Minibinder variants against a nucleotidyltransferase domain-containing protein

The target was a nucleotidyltransferase domain-containing protein from Lachnospiraceae.

Target sequence: MNEINELLTKYIEEIKNIYGSNLAKIILFGSYARGDNKQGSDIDIMILVNISDDEAKEYQKELFNETYDFNMDNDVEINPMTHSRDLFEKWVNNYPFFYNIQKEGVVLYAA

Starting binder sequence: MKYMSPEGTKELVAQFAEAAKKLIEAYEELVKDPENEEAKKRAEEAEKELDKILSIFRGYDEIFDLAAFLMYLLMRIGLKFKRLIRQ

The predicted pose of the binder on its target:
């Protein structure tokens, strides 16, 4: 737990560098948020941004490359995704994927 | 707000599944031989096809959650295969 928190703190700084002022919130979800993770489990991260999904698309390659490097350097399996905060909040109570992320998720960062 | 018929949604999901299968098959060839230029080209073509399909999904509010889930899967697949291809 403490080791993963230190790792996630470092990763959050990379995310801040990528999105800058557009970054609104970062949520840990999946097995690590539930506490039923195993060695080798993905570390699932939702990144919420104050821009549209179409605008966020231009950051996707940088996010992929930075996450790949971080995973290799730290021998972890972080799996991120980025979505508009406004769209996530609009639909979170209506759709099972987003609902589960809100229900089980742990907020790691909020601007 | 745009709407897509249930049949239109089913067709789009089927197209996504076919393109994703092509991508995975190309990645599997690249794991065996990272310098396979035909496999690299097929992976690039499949990635472009998947991006096109996902852009259509994003145009429809009622299937946005499905699109988000599919994007999540593609990111995960890409990261795992890049690690395997690099050794």
């Amino acid at each position: 737990m403490n080791e993963i928190n230190e790792l996630l703190t470092k990763y959050i700084e990379e995310i801040k560098n990528i999105y800058g002022s557009n970054l609104a919130k970062i949520i840990l979800f999946g097995s690590y948020a539930r506490g039923d993770n195993k060695q080798g489990s993905d570390i699932d991260i939702m990144i919420l941004v104050n821009i549209s999904d179409d605008e966020a698309k231009e950051y996707q390659k940088e996010l992929f490359n930075e996450t790949y490097d971080f995973n290799m350097d730290n021998d972890v399996e972080i799996n991120p995704m980025t979505h508009s905060r406004d769209l996530f909040e609009k639909w979170v109570n209506n759709y099972p994927f987003f609902y589960n992320i809100q229900k089980e998720g742990v907020v790691l960062y909020a601007a | 707000m745009k709407y897509m018929s249930p049949e239109g949604t089913k067709e789009l999901v089927a197209q996504f599944a076919e393109a994703a299968k092509k991508l995975i098959e190309a990645y599997e060839e690249l794991v065996k031989d990272p310098e396979n230029e035909e496999a690299k080209k097929r992976a690039e073509e499949a990635e472009k096809e998947l991006d096109k399909i996902l852009s259509i999904f994003r145009g429809y509010d009622e299937i946005f959650d499905l699109a988000a889930f599919l994007m999540y899967l593609l990111m995960r697949i890409g990261l795992k295969f890049k690690r395997l291809i690099r050794q």

All structures and binding changes described here were computed predictions, and none was measured in the lab.

1. The first step was D65F+L79F, both in binder helix 3. D65 lay against target Y95 and F97 and hydrogen-bonded to the backbone of F97 and F98, while binder L79 nestled among target F64, T67 and Y68. The predicted binding verdict: worsened, so the start remained the running best. The variant could not be placed reliably on the target. Lost hydrogen bonds or added bulk could have been responsible, but neither mutation was tested alone.

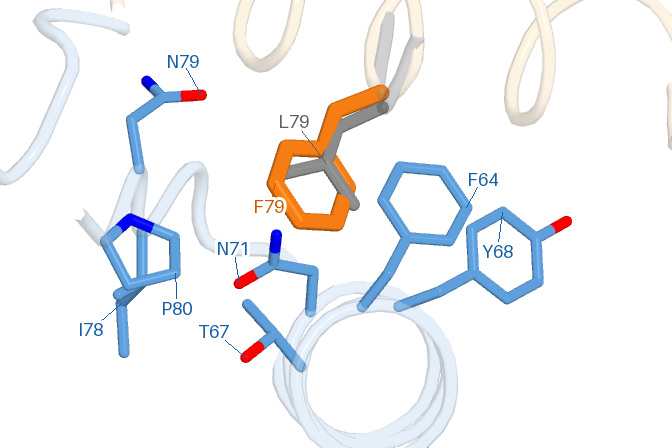
L79F near target F64, T67 and Y68, with the old side chain in gray, the new one in orange and target residues in blue. These views use one predicted model apiece and draw its polar contacts as dashes; the text goes by what most predictions agree on, which may be fewer bonds.

2. L79Y changed only the leucine that sat among target F64, T67 and Y68. The computed binding call was a large loss. Again no dependable bound arrangement emerged. A rigid ring with a polar tip probably did not fit the space that leucine had filled.

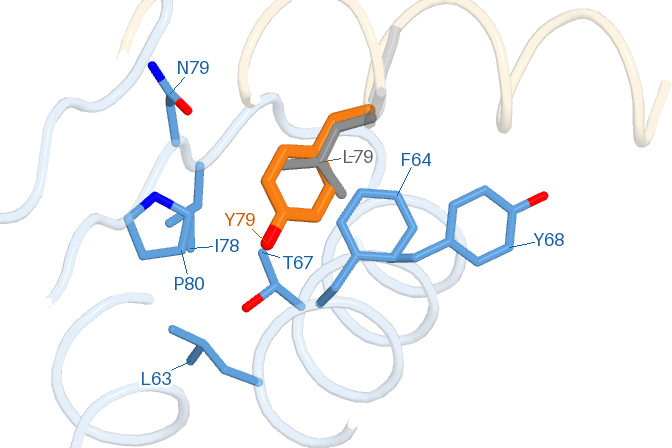
L79Y beside target F64, T67, Y68 and P80.

3. D61E+D65P altered a binder loop and the early part of helix 3. D61 touched target W91 and made a backbone hydrogen bond to Y95; binder D65 met target Y95, F97 and F98. Here the call was that predicted binding went up, and the pair entered the running best. E61 contacted target L87 and formed a salt bridge with K90, while P65 rested against target W91, Y95 and F98. Glutamate's longer reach and proline's nonpolar ring plausibly suited these neighbors, although their contributions could not be separated.

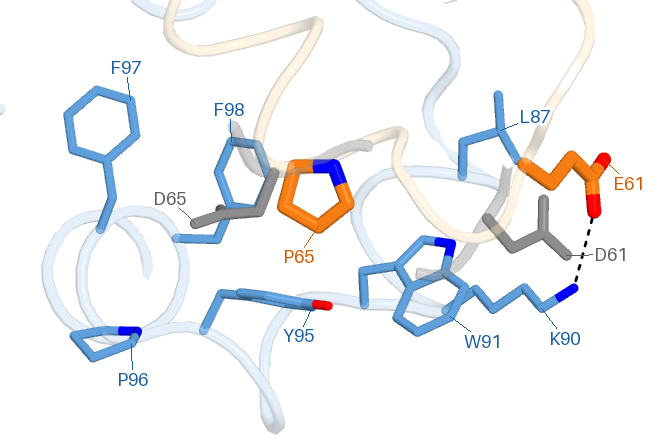
D61E+D65P with target L87, K90, W91, Y95 and F98.

4. M71F replaced a helix 3 methionine that leaned on target H83. The short version of the prediction: likely worse binding. The phenylalanine lay against target Q60 and M81 instead, which suggested that a stiff ring could not settle where the flexible methionine had.

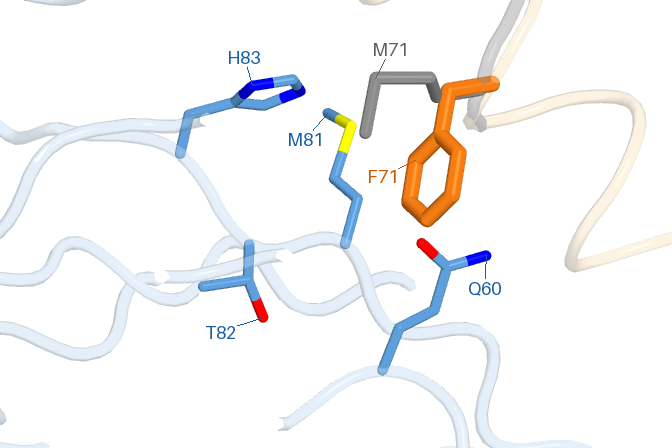
M71F near target Q60, M81 and H83.

5. F69Y added a hydroxyl to a helix 3 ring that rested on target F97. The modelled outcome for engagement of the target was essentially no change, and the mutation was not kept. Tyrosine maintained the F97 contact, so the hydroxyl apparently added little.

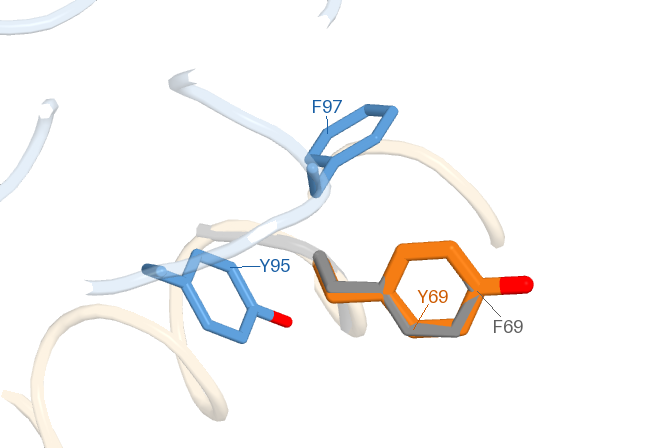
F69Y beside target Y95 and F97.

6. E62K reversed the charge of a binder loop residue that only grazed target W91 and Y95. With it in place, the binder was predicted to underperform the running best. Lysine kept just a faint contact with W91, a difference too small to explain the result.

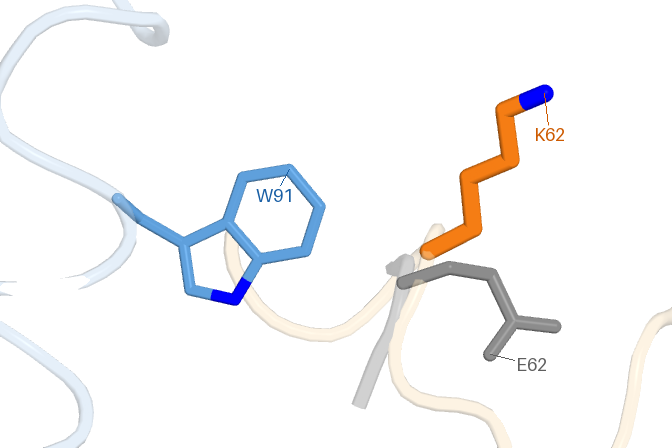
E62K next to target W91.

7. M71H put histidine in place of the methionine against target H83. The computed verdict on binding: worsened. Histidine touched target Q60 and hydrogen-bonded to it, while binder Y72 lost its close packing with target D44. As in step 4, a ring had traded H83 for Q60, and the new hydrogen bond seemingly did not make up for the altered fit.

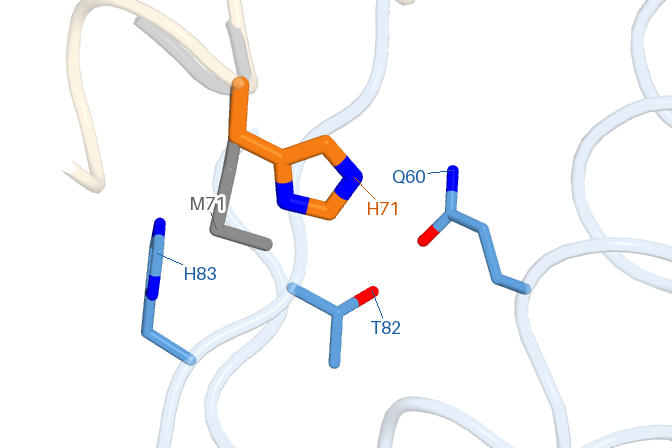
M71H among target Q60, T82 and H83.

8. R83F replaced an arginine late in helix 3. It had formed salt bridges with target D75 and E77, hydrogen-bonded to the backbone of N71 and V76, and leaned on M72. The predicted binding call was a loss. Phenylalanine retained only the M72 contact, and binder F69 came away from target F97. This acidic patch probably needed the charge and hydrogen-bond donors that arginine supplied.

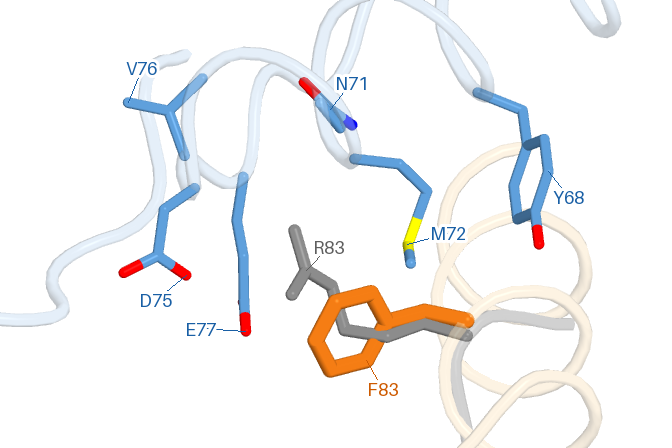
R83F with target N71, M72, D75, V76 and E77.

9. R86K exchanged one positive side chain for another at the end of helix 3, where arginine brushed target Y68. The call here was that modelled binding stayed about flat, and the running best stood. Lysine made no lasting contact with the target, consistent with a peripheral position that contributed little.

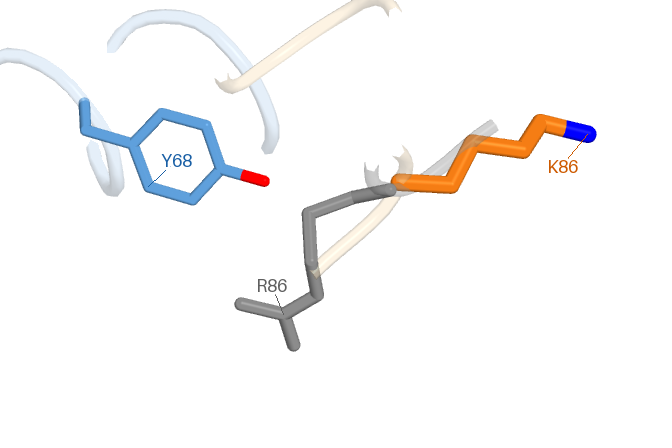
R86K near target Y68.

10. L79W put tryptophan where binder leucine met target F64, T67 and Y68. In short, the prediction was much worse binding. No trustworthy placement of the binder was found. Every variant with an aromatic residue at this position had now behaved that way, pointing to a site with little room for a ring.

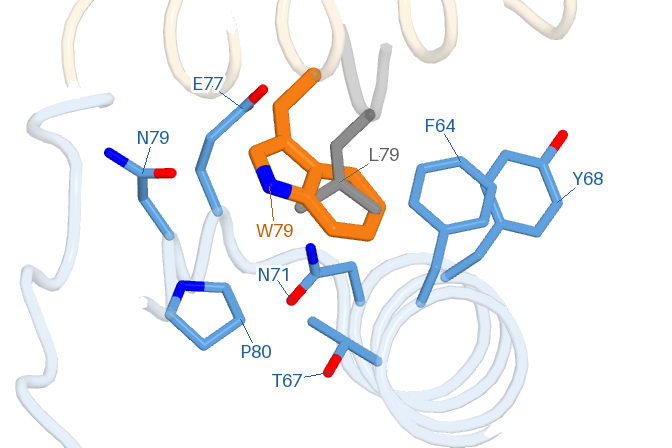
L79W beside target F64, T67, Y68 and N71.

11. F69I swapped the binder ring lying on target F97 for a branched aliphatic side chain. The expected outcome for target engagement was about no change, so F69 stayed. Isoleucine also reached F97. Together with step 5, this suggested that hydrophobic contact was enough here and that aromatic character was optional.

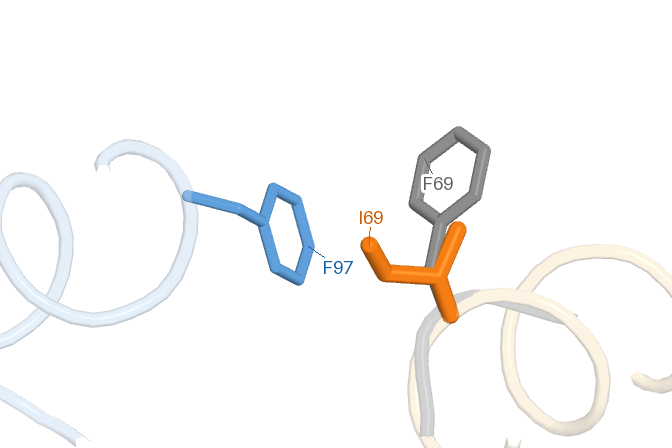
F69I next to target F97.

12. F64S changed the binder's own F64, early in helix 3, which contacted target D53, H83, L87, W91 and F98. With serine in place, the binder was predicted to outbind the running best by a wide margin, and the mutation was carried forward. S64 hydrogen-bonded to target D53, and binder R58 settled against target D53 and D54, although some packing was lost at binder A68 and M71. The ring had perhaps crowded the interface beside an acidic residue better served by a small polar partner. Touching many residues had been no guarantee of a good fit.

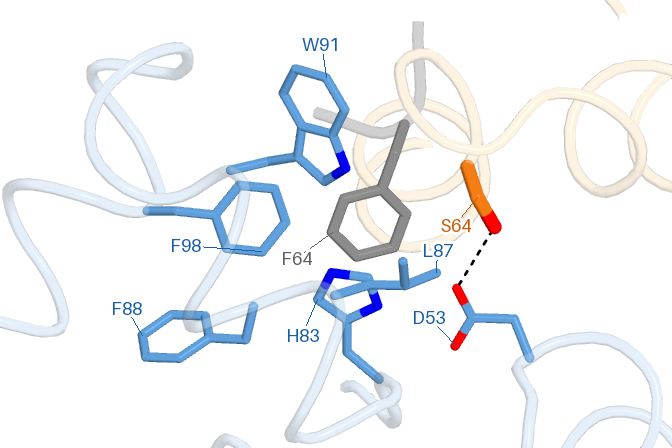
Binder F64S with target D53, H83, L87, W91 and F98.

13. K82M removed the charge from a helix 3 residue lying along target F64 and Y68. The predicted binding verdict: roughly steady, and K82 was retained. Methionine touched the same rings, so the contact probably depended on the nonpolar stretch of the side chain more than on its tip.

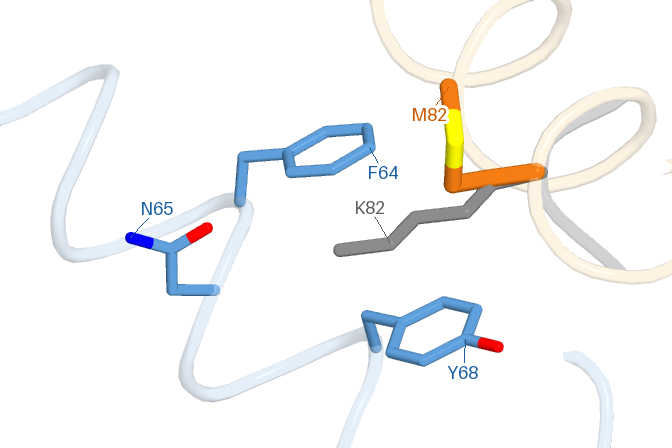
K82M beside target F64, N65 and Y68.

14. L66N+K82I changed two helix 3 positions. L66 skimmed target Y95, and K82 lay along target F64 and Y68. The computed binding call was a large loss. The complex was too uncertain for new contacts to be read. Asparagine and isoleucine both tend to favor helices less than the residues they replaced, which offered one possible cause, but neither could be singled out.

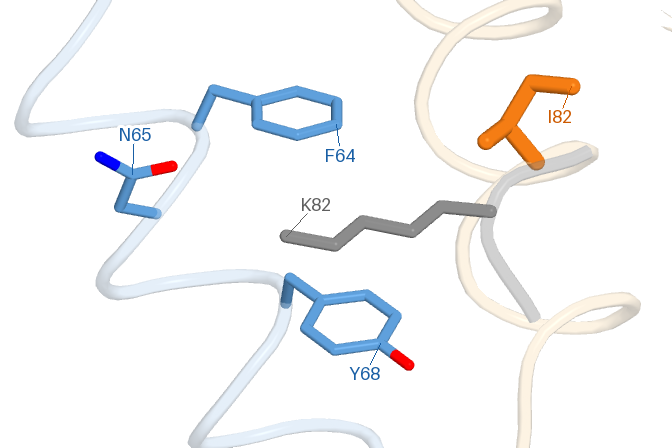
K82I laid onto the earlier design's pose, near target F64, N65 and Y68.

15. A68G removed a helix 3 methyl group that sat against target H83. Here the call was that expected binding went down. Glycine made only glancing contact with target M81 and H83, and binder F69 lost touch with target F98. A small packing gap, a more flexible helix or both may have been the cost.

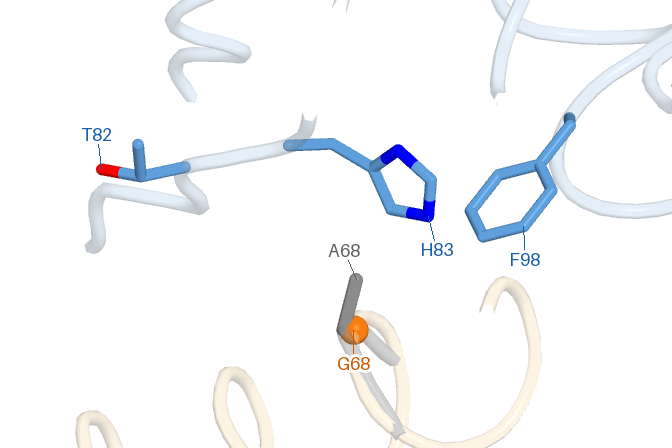
A68G near target T82, H83 and F98.

16. Y72L replaced a tyrosine in the middle of helix 3 that contacted target F29, N79, P80, M81 and F97 and hydrogen-bonded to D44. The short version: far worse predicted binding. The variant had no reliable position on the target. Leucine lacked both the broad ring and the hydroxyl, and either or both may have anchored the helix.

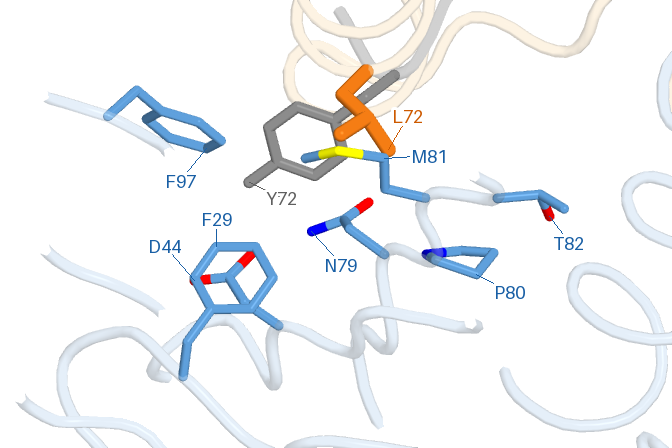
Y72L laid onto the earlier design's pose, among target F29, D44, N79, M81 and F97.

17. E62Y changed the binder loop glutamate, which by now rested on target W91 and made a backbone hydrogen bond to Y95. The modelled outcome for engagement was an improvement, and the variant became the running best. Tyrosine kept both interactions, while binder M1 and E61 also came against target W91. An aromatic side chain may have helped gather a cluster around that tryptophan in a way that neither glutamate nor the lysine of step 6 did.

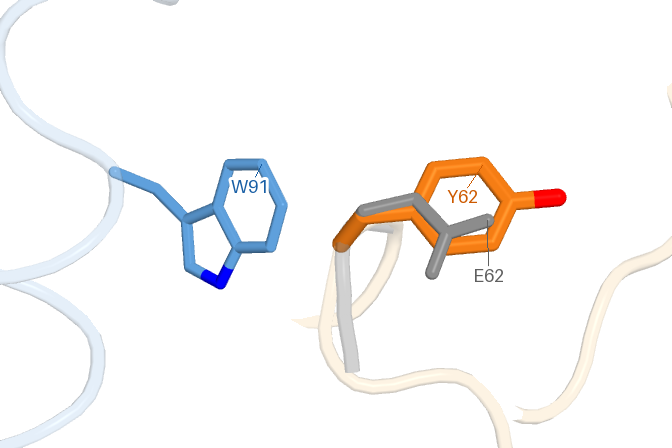
E62Y next to target W91.

18. R58G removed a helix 2 side chain that ran along target D53, D54 and K57 and formed a salt bridge with D54. With glycine in place, the binder was expected to underperform the running best. G58 held no consistent contact with the target. The lost charge pairing and packing were the likely cause, perhaps along with a less stable helix.

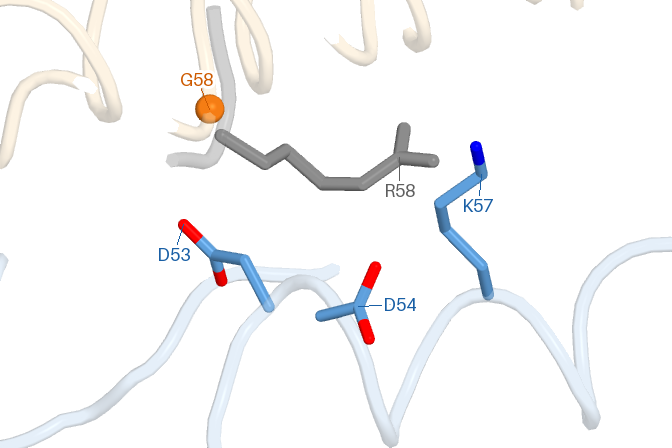
R58G beside target D53, D54 and K57.

19. E61L replaced the binder loop glutamate that touched target K90 and W91 and formed a salt bridge with K90. The computed binding verdict: greatly worsened. Leucine kept only the W91 contact, and binder M1 parted from that tryptophan. Because the two side chains were similar in size, the missing negative charge was the likeliest explanation.

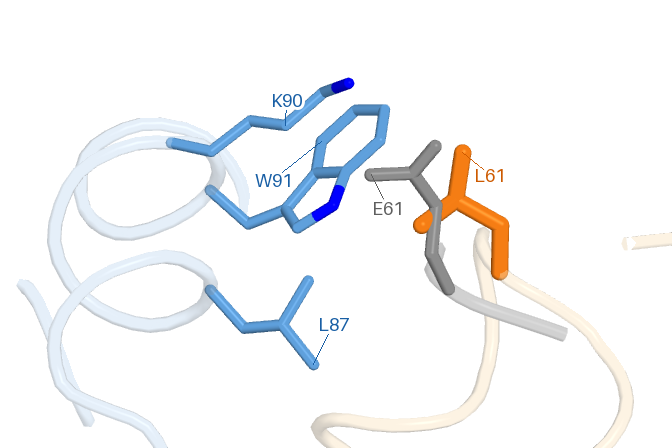
E61L with target L87, K90 and W91.

The best design overall came from step 17 and carried D61E+E62Y+F64S+D65P. Its predicted binding was far better than that of the start, and its interface was modelled with confidence.

Final binder sequence: MKYMSPEGTKELVAQFAEAAKKLIEAYEELVKDPENEEAKKRAEEAEKELDKILSIFRGYEYISPLAAFLMYLLMRIGLKFKRLIRQ

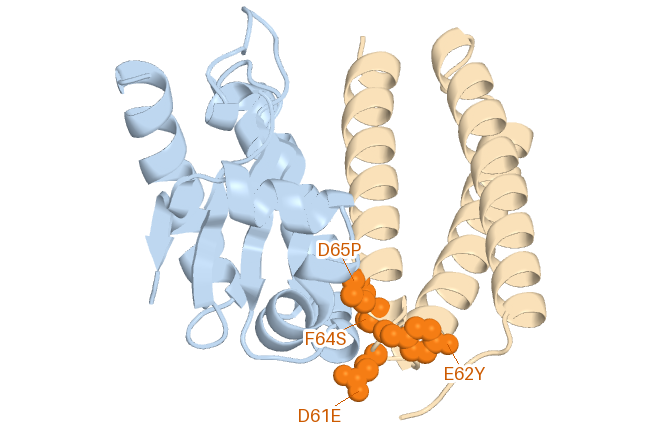
The whole final complex, with the target in pale blue, the binder in pale orange and side chains that differ from the start as orange spheres.

Taken together, the predictions favored a binder whose helix 3 carried the core of the interface. That meant tyrosine at 72, reaching target D44 through a largely nonpolar site; leucine at 79, against target F64, T67 and Y68; and arginine at 83, facing the acidic patch around target D75. Alanine at binder position 68 and flexible methionine at 71 outperformed the alternatives tried. There was more freedom at 69, which accepted tyrosine or isoleucine, at 82, which accepted methionine, and at 86, which accepted lysine.

From helix 2 through the start of helix 3, the predictions favored matched charges and well-sized side chains. Binder R58 paired with target D54, binder E61 with target K90, and a small polar serine at 64 with target D53. Tyrosine at binder position 62 and proline at 65 lay against target W91, though the proline was only introduced together with E61.

The predictions disfavored rings at binder positions 71 and 79, phenylalanine at 64, glycine at 58 or 68, lysine at 62 and the pair L66N+K82I. They also disfavored trading the polar groups of binder E61, Y72 or R83 for purely hydrophobic side chains.